# Nanobody edits against a bacterial chorismate mutase

Target, bacterial chorismate mutase: MAVRAIRGATQLDVDEREHLFARTRELVAEVLAQNEVDTEALISVVFTCTPDLTSDFPAAAAREMGLGDVPLLCAVEIAVPHALPRVVRLMAHADLDVPRGAVRHVYLHGATALRRDLAQ

Starting nanobody (VHH): EVQLVESGGGLVQPGGSLRLSCAASGFYFAIYWMSWVRQAPGKGLEWIGRISLRGKTYYNPSLKSLVTISRDNSKNTLYLQMNSLRAEDTATYYCARGASSRRRTPEDEIAALEYWGQGTTVTVSS

Structure prediction before any mutation:
């Protein structure tokens, strides 16, 4: 068993609180499901939002899911003019029994365009 | 408030089948692993199996041929299907929410469970 980092991203259609929460819950649930993560093995989650997203904190959606005992942090993504807009990212750390290469990174909706960054 | 309520127990004849349900509330069911455990009269707890968020199942090898665990995340419900029941399957059946993804002995699987239902009793008798 080792600490693994898991990347995730999703895209919003609109900057509205309920939509942000729905897309954040979807992303978190998919990250946990694809990596078979028990919530007790989840160490921390850092969320970022692109600067055009200001409706609420993604971490609040995660707390409503029952992850309030997990350290959560929200930050703004750097304001690169040509970056994909309305993106919520996460970096999760968890104790897993898989090699680093078996970790499943999760990209949803329009954020699938960001998967090309991993094709090194 | 985490609540787990089992139902569907009762009297069944040997060779029969029974489907138990566990209604979950007070937490986001879809992101938690769920487990079934049973306790025969006068015996210790016996781990039956667990199911992942997406339906992947792991079973106690001694019970694998007798049971099928499933879940319906839209209904916040966990299920246990039991077939070809025998008198030795007489027990109280509990659902529980697990805290660990680590694979371990059946005894260690039980130790990782934090929230338990009240149980539903199954009696297999002719």
């Amino acid at each position: 068993m080792a600490v693994r980092a898991i990347r995730g991203a999703t895209q919003l259609d609109v900057d509205e609180r309920e939509h942000l929460f729905a897309r954040t819950r979807e992303l978190v649930a998919e990250v946990l499901a694809q990596n078979e993560v028990d919530t007790e093995a989840l160490i921390s989650v850092v969320f970022t939002c692109t600067p055009d997203l200001t409706s609420d904190f993604p971490a609040a959606a995660a707390r409503e899911m029952g992850l309030g005992d997990v350290p959560l942090l929200c930050a703004v993504e750097i304001a690169v003019p040509h970056a994909l807009p309305r993106v919520v990212r996460l970096m999760a750390h968890a104790d897993l029994d898989v090699p680093r290469g078996a970790v499943r990174h999760v990209y949803l909706h329009g954020a699938t365009a960001l998967r090309r960054d991993l094709a090194q | 408030e985490v609540q787990l309520v089992e139902s569907g127990g009762g009297l069944v004849q040997p060779g029969g089948s029974l489907r138990l349900s566990c209604a979950a509330s007070g937490f986001y069911f879809a992101i938690y692993w769920m487990s079934w455990v049973r306790q025969a009269p006068g015996k210790g707890l016996e781990w039956i199996g667990r199911i992942s968020l997406r339906g992947k199942t792991y079973y106690n090898p001694s019970l694998k041929s007798l049971v099928t665990i499933s879940r319906d995340n839209s209904k916040n419900t966990l299920y246990l299907q039991m077939n070809s029941l025998r008198a030795e399957d007489t027990a109280t059946y509990y659902c529980a929410r697990g805290a660990s993804s680590r694979r371990r002995t059946p005894e260690d699987e039980i130790a990782a469970l934090e929230y338990w239902g009240q149980g539903t009793t199954v009696t297999v008798s002719s």

The site combined the target's helical residues Arg25, Ala29, Leu32, Ala33, Thr39 and Met65 with neighbouring loops, and included the acidic Glu30, Glu36, Asp38, Glu40 and Asp69. The starting binder reached it through Tyr28, Ile31, Tyr32 and Trp33 in CDR1, Leu53 and Arg54 in CDR2, and Arg102 and Glu114 in CDR3. Numbering is sequential along each chain and follows no antibody scheme.

All structures and outcomes were computed, with a model's assessment of the predicted interface, rather than an experiment, deciding each ranking. Each variant was built from and compared with the best design so far, called the reference.

## CDR3 and CDR2 around the acidic residues

Ser100→Tyr + Arg102→Trp ranked lower than the starting design. Binder Ser100 had grazed target Asp38, and Arg102 had rested against target Met1. The variant could not be placed reliably on the target. Two large aromatics may have been hard to accommodate in this loop, but neither edit was tested alone.

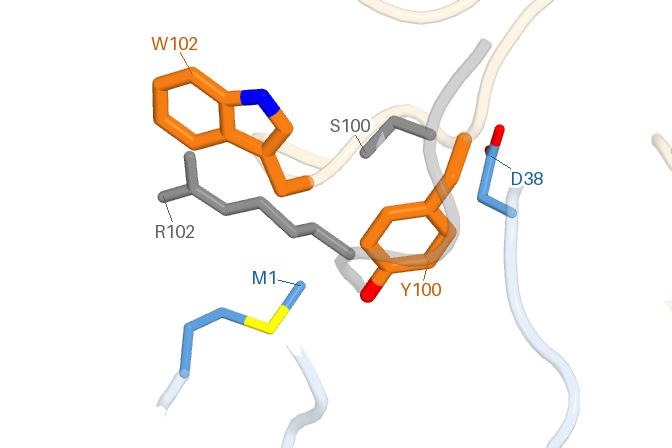
Ser100→Tyr + Arg102→Trp, with old side chains in gray, new ones in orange, and target Met1 and Asp38 in blue. Each close-up shows one of several predicted models, with close polar atoms joined by dashes; the discussion ignores those that don't recur across predictions.

Arg54→Glu also lowered the ranking. The arginine had lain against target Ala33, while the glutamate version gave no dependable model of the complex. Reversing the charge plausibly set up repulsion with nearby target acids such as Glu30.

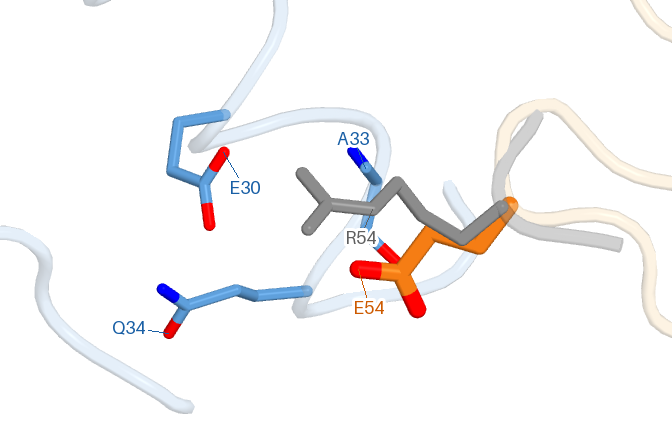
Arg54→Glu with target Glu30, Ala33 and Gln34.

With Ser100→Lys, the ranking was essentially unchanged. Lysine, like serine, only brushed target Asp38, so the added positive charge found no salt bridge despite the acid beside it. The starting design remained the reference.

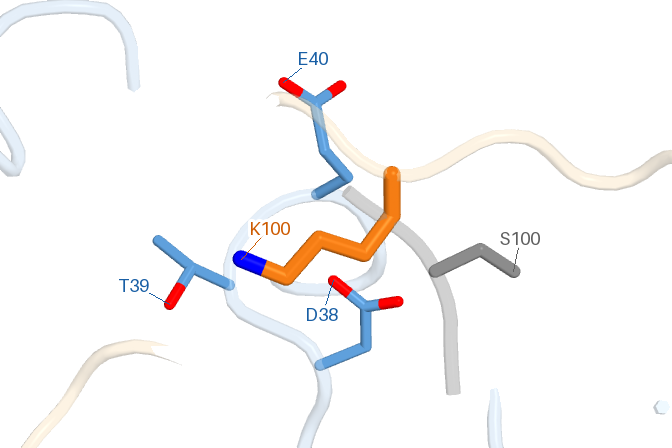
Ser100→Lys with target Asp38, Thr39 and Glu40.

Arg102→Leu + Glu114→His came out about level and was not kept. Leucine took over the arginine's contact with target Met1. Binder Glu114 had sat close to the like charge of target Glu40, whereas histidine made only a glancing contact there. Removing that apparent repulsion brought no net gain in this pairing.

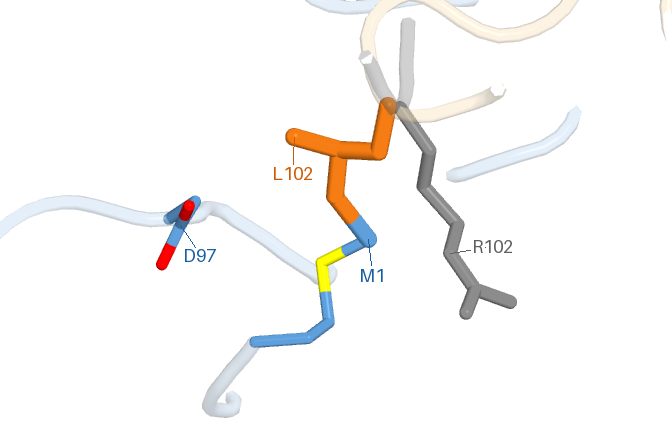
Arg102→Leu with target Met1 and Asp97.

## The hydrophobic patch and the Asp38–Glu40 stretch

Ile31→Leu + Tyr58→Phe ranked below the reference. Binder Ile31 had nestled among target Ala29, Leu32, Thr39, Met65 and Leu67, while Tyr58 had no consistent partner. The variant's placement was uncertain. The patch may prefer isoleucine's branching close to the backbone, although an indirect effect of the Tyr58 edit could not be excluded.

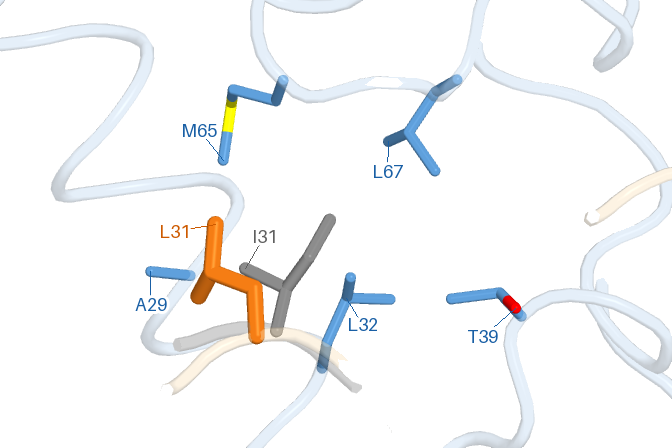
Ile31→Leu with target Ala29, Leu32, Thr39, Met65 and Leu67.

Trp33→His + Ala99→Thr left the ranking about where it was, and the reference stayed. Histidine gave up the tryptophan's packing against target Asp38, while threonine settled against target Glu40, which alanine had scarcely reached. The loss and gain may have cancelled, or both may have mattered little.

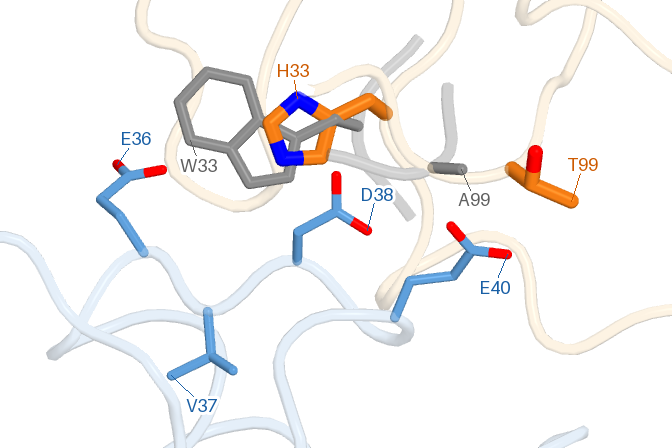
Trp33→His + Ala99→Thr with target Glu36, Val37, Asp38 and Glu40.

Ser100→Asn + Glu114→Arg ranked higher and became the reference. Binder position 100 still only skimmed target Asp38, but Arg114 replaced the like-charge pairing at target Glu40 with a salt bridge. Binder Tyr32 also gained contact with target Gly66. The charge reversal was the likelier contributor, though it was not isolated: unlike the mostly neutral histidine tried earlier, arginine offered a full positive charge on a long side chain.

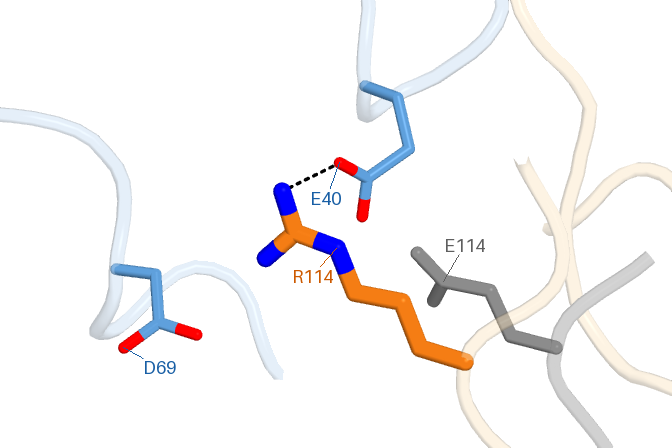
Glu114→Arg with target Glu40 and Asp69.

## Around target Met65 and Gly66

Tyr32→Val + Arg102→Ile ranked far lower. Binder Tyr32 had packed against target Thr39 and Gly66 and hydrogen-bonded to the backbone of Met65 and Gly66. Arg102 had only lightly touched target Met1 and Asp95. No reliable complex emerged for the variant. Since leucine had been tolerated at 102, losing the aromatic ring at 32 was the more plausible cause.

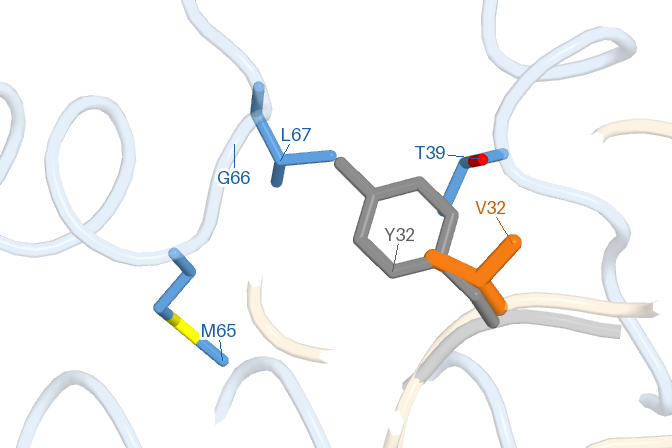
Tyr32→Val with target Thr39, Met65, Gly66 and Leu67.

Tyr32→Phe raised the ranking and was carried forward. The ring stayed against target Thr39 and Gly66, without the hydroxyl's hydrogen bonds. Elsewhere, binder Tyr28 formed a backbone-to-backbone hydrogen bond with target Met65, and target Glu36 gained a hydrogen bond from binder Ser52 and packing from Leu53. An interface hydroxyl must shed water and satisfy strict geometry, so removing it may have let the loops seat better.

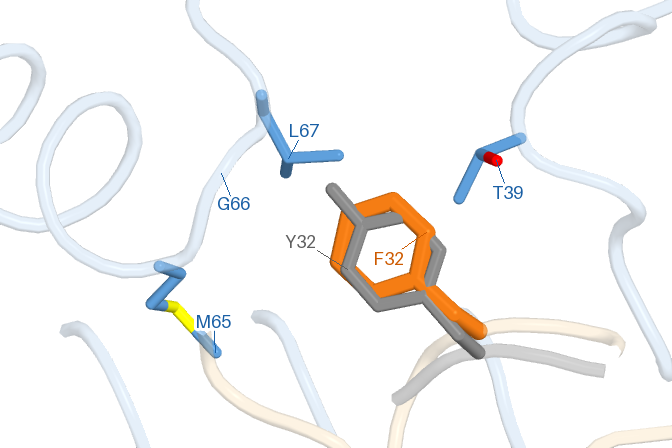
Tyr32→Phe with target Thr39, Met65, Gly66 and Leu67.

Arg97→Thr fell far below the new reference. The arginine had made only marginal contact with target Gly66, and threonine had no stable partner, which hardly explained so large a drop. Binder Ile31 gained contact with target Thr39, but Leu53 left target Glu36 and Ser101 lost its backbone hydrogen bond to target Asp38. Arg97, at the base of CDR3, may have supported the loop's shape.

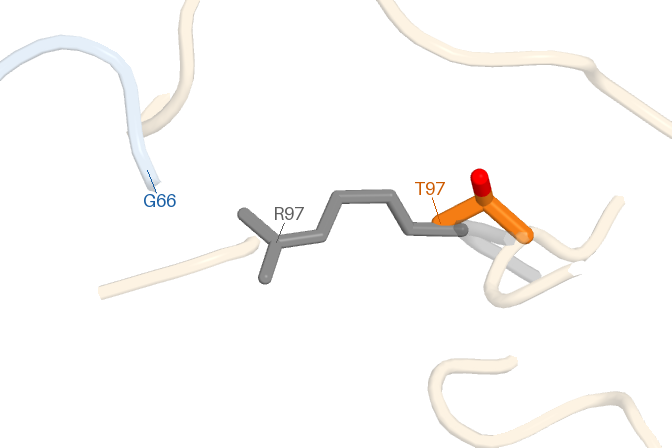
Arg97→Thr with target Gly66.

## The three CDRs along the helix and the Glu36–Asp38 loop

Tyr28→Ile + Leu53→Tyr ranked much lower. Binder Tyr28 had met target Met65 through packing and a backbone hydrogen bond, and Leu53 had fitted against target Leu32, Ala33 and Glu36. With no trustworthy pose for the variant, the contacts could not show whether losing one ring or adding the other was responsible.

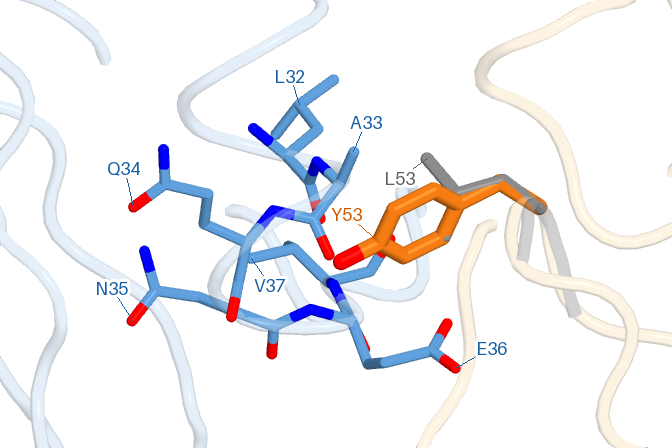
Leu53→Tyr, with the variant laid onto the earlier design's pose, beside target Leu32, Ala33, Glu36 and Val37.

Ser101→Gly sent the ranking sharply lower. The serine had packed against target Asp38 and hydrogen-bonded to it through both backbone and side chain. Glycine was left with a faint contact to target Glu40. Losing the hydroxyl, perhaps together with greater loop flexibility, probably released this hold on the aspartate.

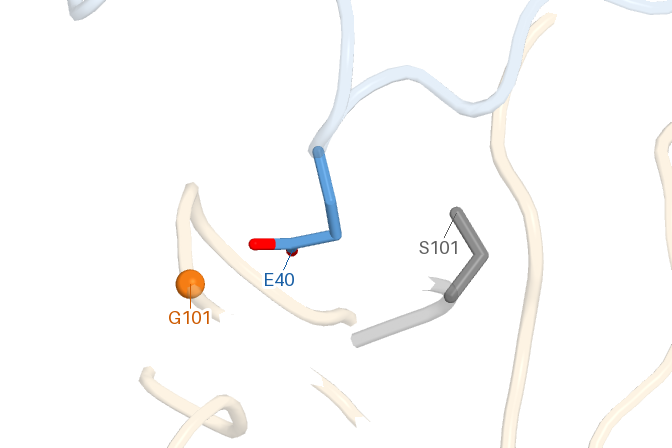
Ser101→Gly, with the old binder laid onto the new pose, beside target Glu40.

Ala30→Val made no appreciable difference and was not adopted. Neither side chain engaged the target consistently, suggesting that this CDR1 position had room for a little extra bulk but nothing to gain from it.

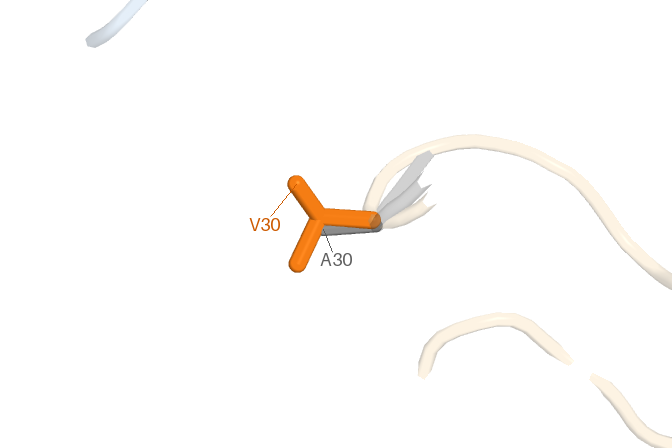
Ala30→Val, with no target residue close enough to be drawn.

Trp33→Phe + Arg103→Ala ranked higher, and both edits entered the reference. The tryptophan had packed against target Val37 and Asp38 and hydrogen-bonded to the Val37 backbone. Phenylalanine lost that bond but extended the packing to target Glu36, which also gained hydrogen bonds from the backbones of binder Leu53 and Arg54. Binder Tyr28 reached target Ala29, while packing lapsed between Leu53 and target Glu36 and between Arg102 and target Asp95.

The smaller ring may have let CDR2 settle around the glutamate. Binder position 103 had no lasting contact before or after, although its edit could have acted indirectly.

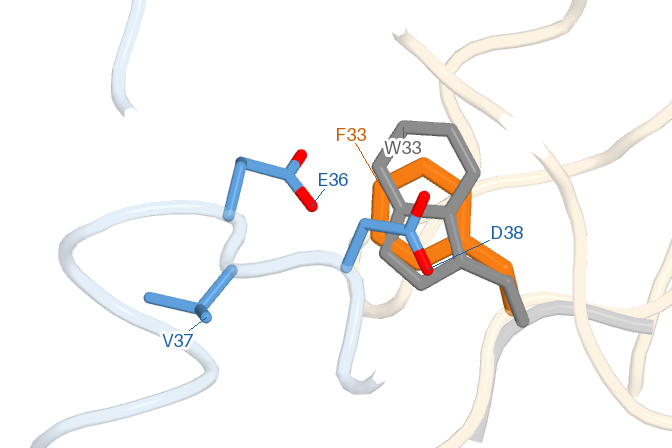
Trp33→Phe with target Glu36, Val37 and Asp38.

After Phe33→Asn, the design ranked far lower. Packing across target Glu36, Val37 and Asp38 gave way to a hydrogen bond with Asp38. Binder Leu53 and Arg54 lost their backbone bonds to target Glu36, meeting it instead through packing and a salt bridge respectively, and Ser101 stopped packing against target Asp38. The new polar contacts apparently could not replace the arrangement around the phenyl ring.

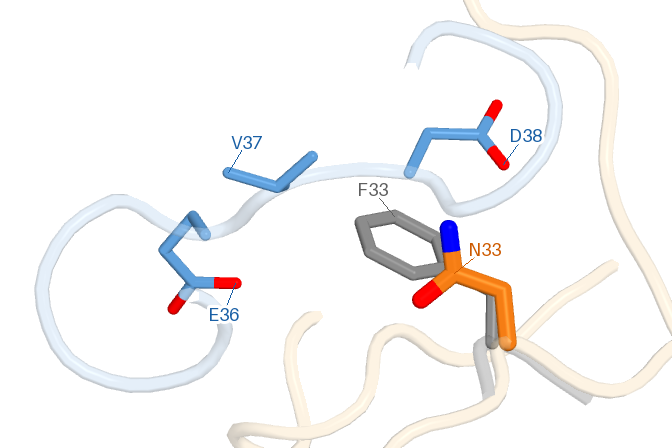
Phe33→Asn with target Glu36, Val37 and Asp38.

Tyr28→Phe + Leu53→Tyr landed far below the reference. Binder Phe28 kept its contacts with target Met65 but lost Arg25 and Ala29. Tyr53 packed against target Leu32, Ala33 and Glu36 and hydrogen-bonded to the backbone of Leu32 and Val37, yet the CDR2 backbone bonds to Glu36 disappeared. New contacts from binder Phe32 to target Leu67 and binder Tyr115 to target Asp69 did not compensate. Both variants carrying Tyr53 had dropped steeply, suggesting a poor fit, but both also altered position 28.

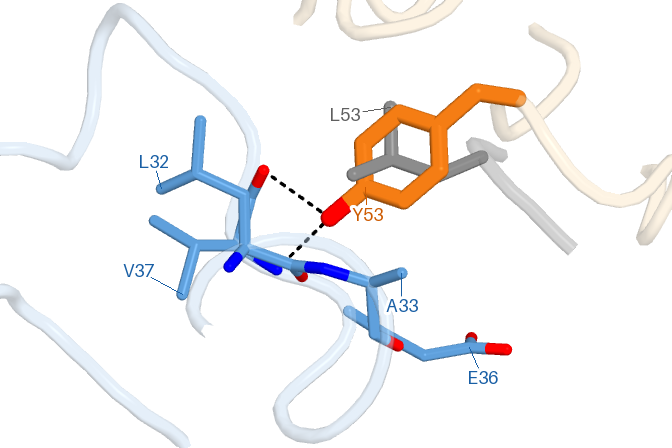
Leu53→Tyr with target Leu32, Ala33, Glu36 and Val37.

For Phe32→Tyr + Ser101→Tyr, the ranking was much lower. Binder Tyr32 regained its hydrogen bonds to the backbone of target Met65 and Gly66, while Tyr101 traded serine's hydrogen bonds for packing against target Met1, Asp38 and Ala41. Binder Tyr28 lost target Ala29 and its backbone bond to Met65, and Leu53 lost its bond to target Glu36. Either edit could have hurt, given the earlier single edits at these positions.

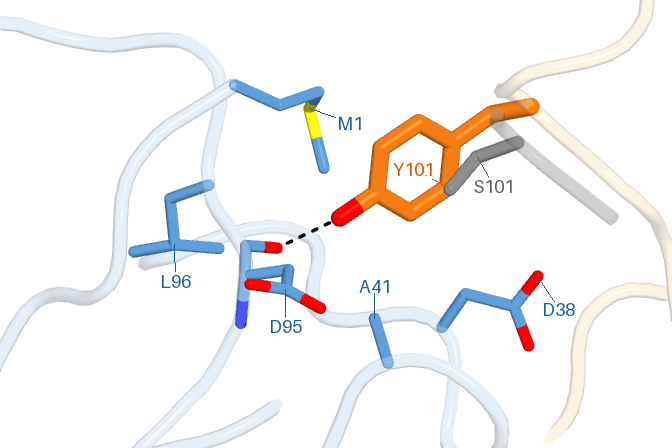
Ser101→Tyr with target Met1, Asp38, Ala41, Asp95 and Leu96.

Ser52→Tyr + Arg54→Ile ranked lower. Binder Ser52 had hydrogen-bonded to target Glu36. Arg54 had formed a salt bridge with target Glu30, lain against Ala33 and Glu36, and bonded to Glu36 through its backbone. Both replacements merely packed against Glu36, which probably left these target acids less well satisfied.

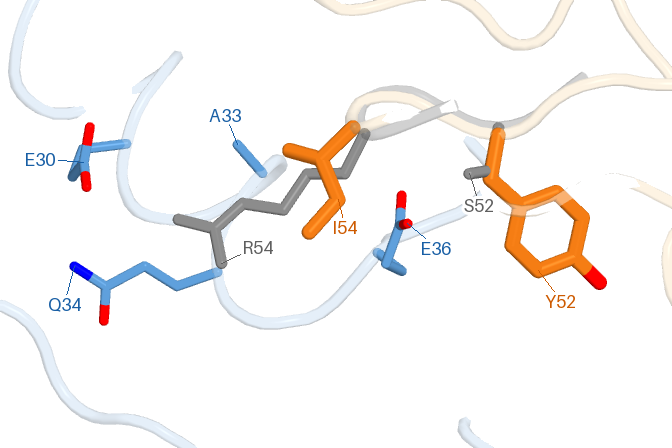
Ser52→Tyr + Arg54→Ile with target Glu30, Ala33, Gln34 and Glu36.

## The whole interface

The best design carried Tyr32→Phe + Trp33→Phe + Ser100→Asn + Arg103→Ala + Glu114→Arg. It ranked far higher than the start, and its interface was predicted with confidence.

Final nanobody: EVQLVESGGGLVQPGGSLRLSCAASGFYFAIFFMSWVRQAPGKGLEWIGRISLRGKTYYNPSLKSLVTISRDNSKNTLYLQMNSLRAEDTATYYCARGANSRARTPEDEIAALRYWGQGTTVTVSS

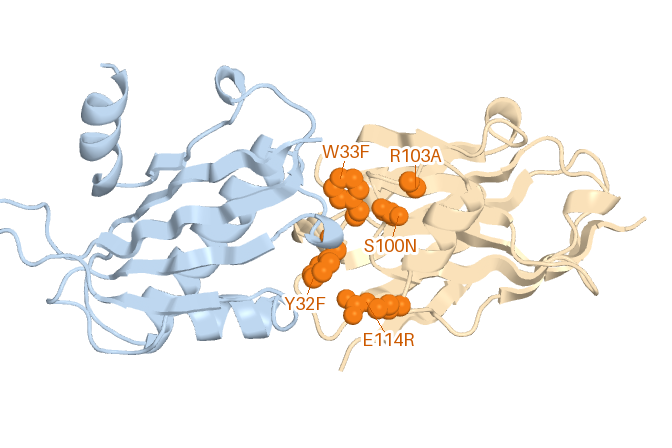
The final complex, with the target in pale blue, the binder in pale orange, and side chains that differ from the start as orange spheres.

In CDR1, the predictions favored closely fitted hydrophobic side chains: binder Ile31 in the patch around target Leu32 and Met65, Phe32 against target Thr39 and Gly66, and Phe33 across the target's Glu36–Asp38 loop. Binder Tyr28 and, in CDR2, Leu53 extended this packing, though neither they nor Ile31 were edited alone.

For the target's acids, the predictions favored small hydrogen-bond donors and long positive side chains. Binder Ser52 and the CDR2 backbone served target Glu36, and Ser101 served target Asp38. Binder Arg54 paired with target Glu30, and Arg114 with target Glu40 and Asp69. Binder Arg102 bridged to target Asp95, although leucine had been tolerated there earlier.

The rankings argued against an acid at binder position 54, small non-aromatic residues at 32 or 33, and replacement of Ser101 or the seemingly peripheral Arg97. Tyrosine at 52 or 53 also looked unfavorable, on the evidence of paired edits only. An added hydrogen bond was no guarantee of a higher rank, particularly when backbone bonds elsewhere in the interface were lost.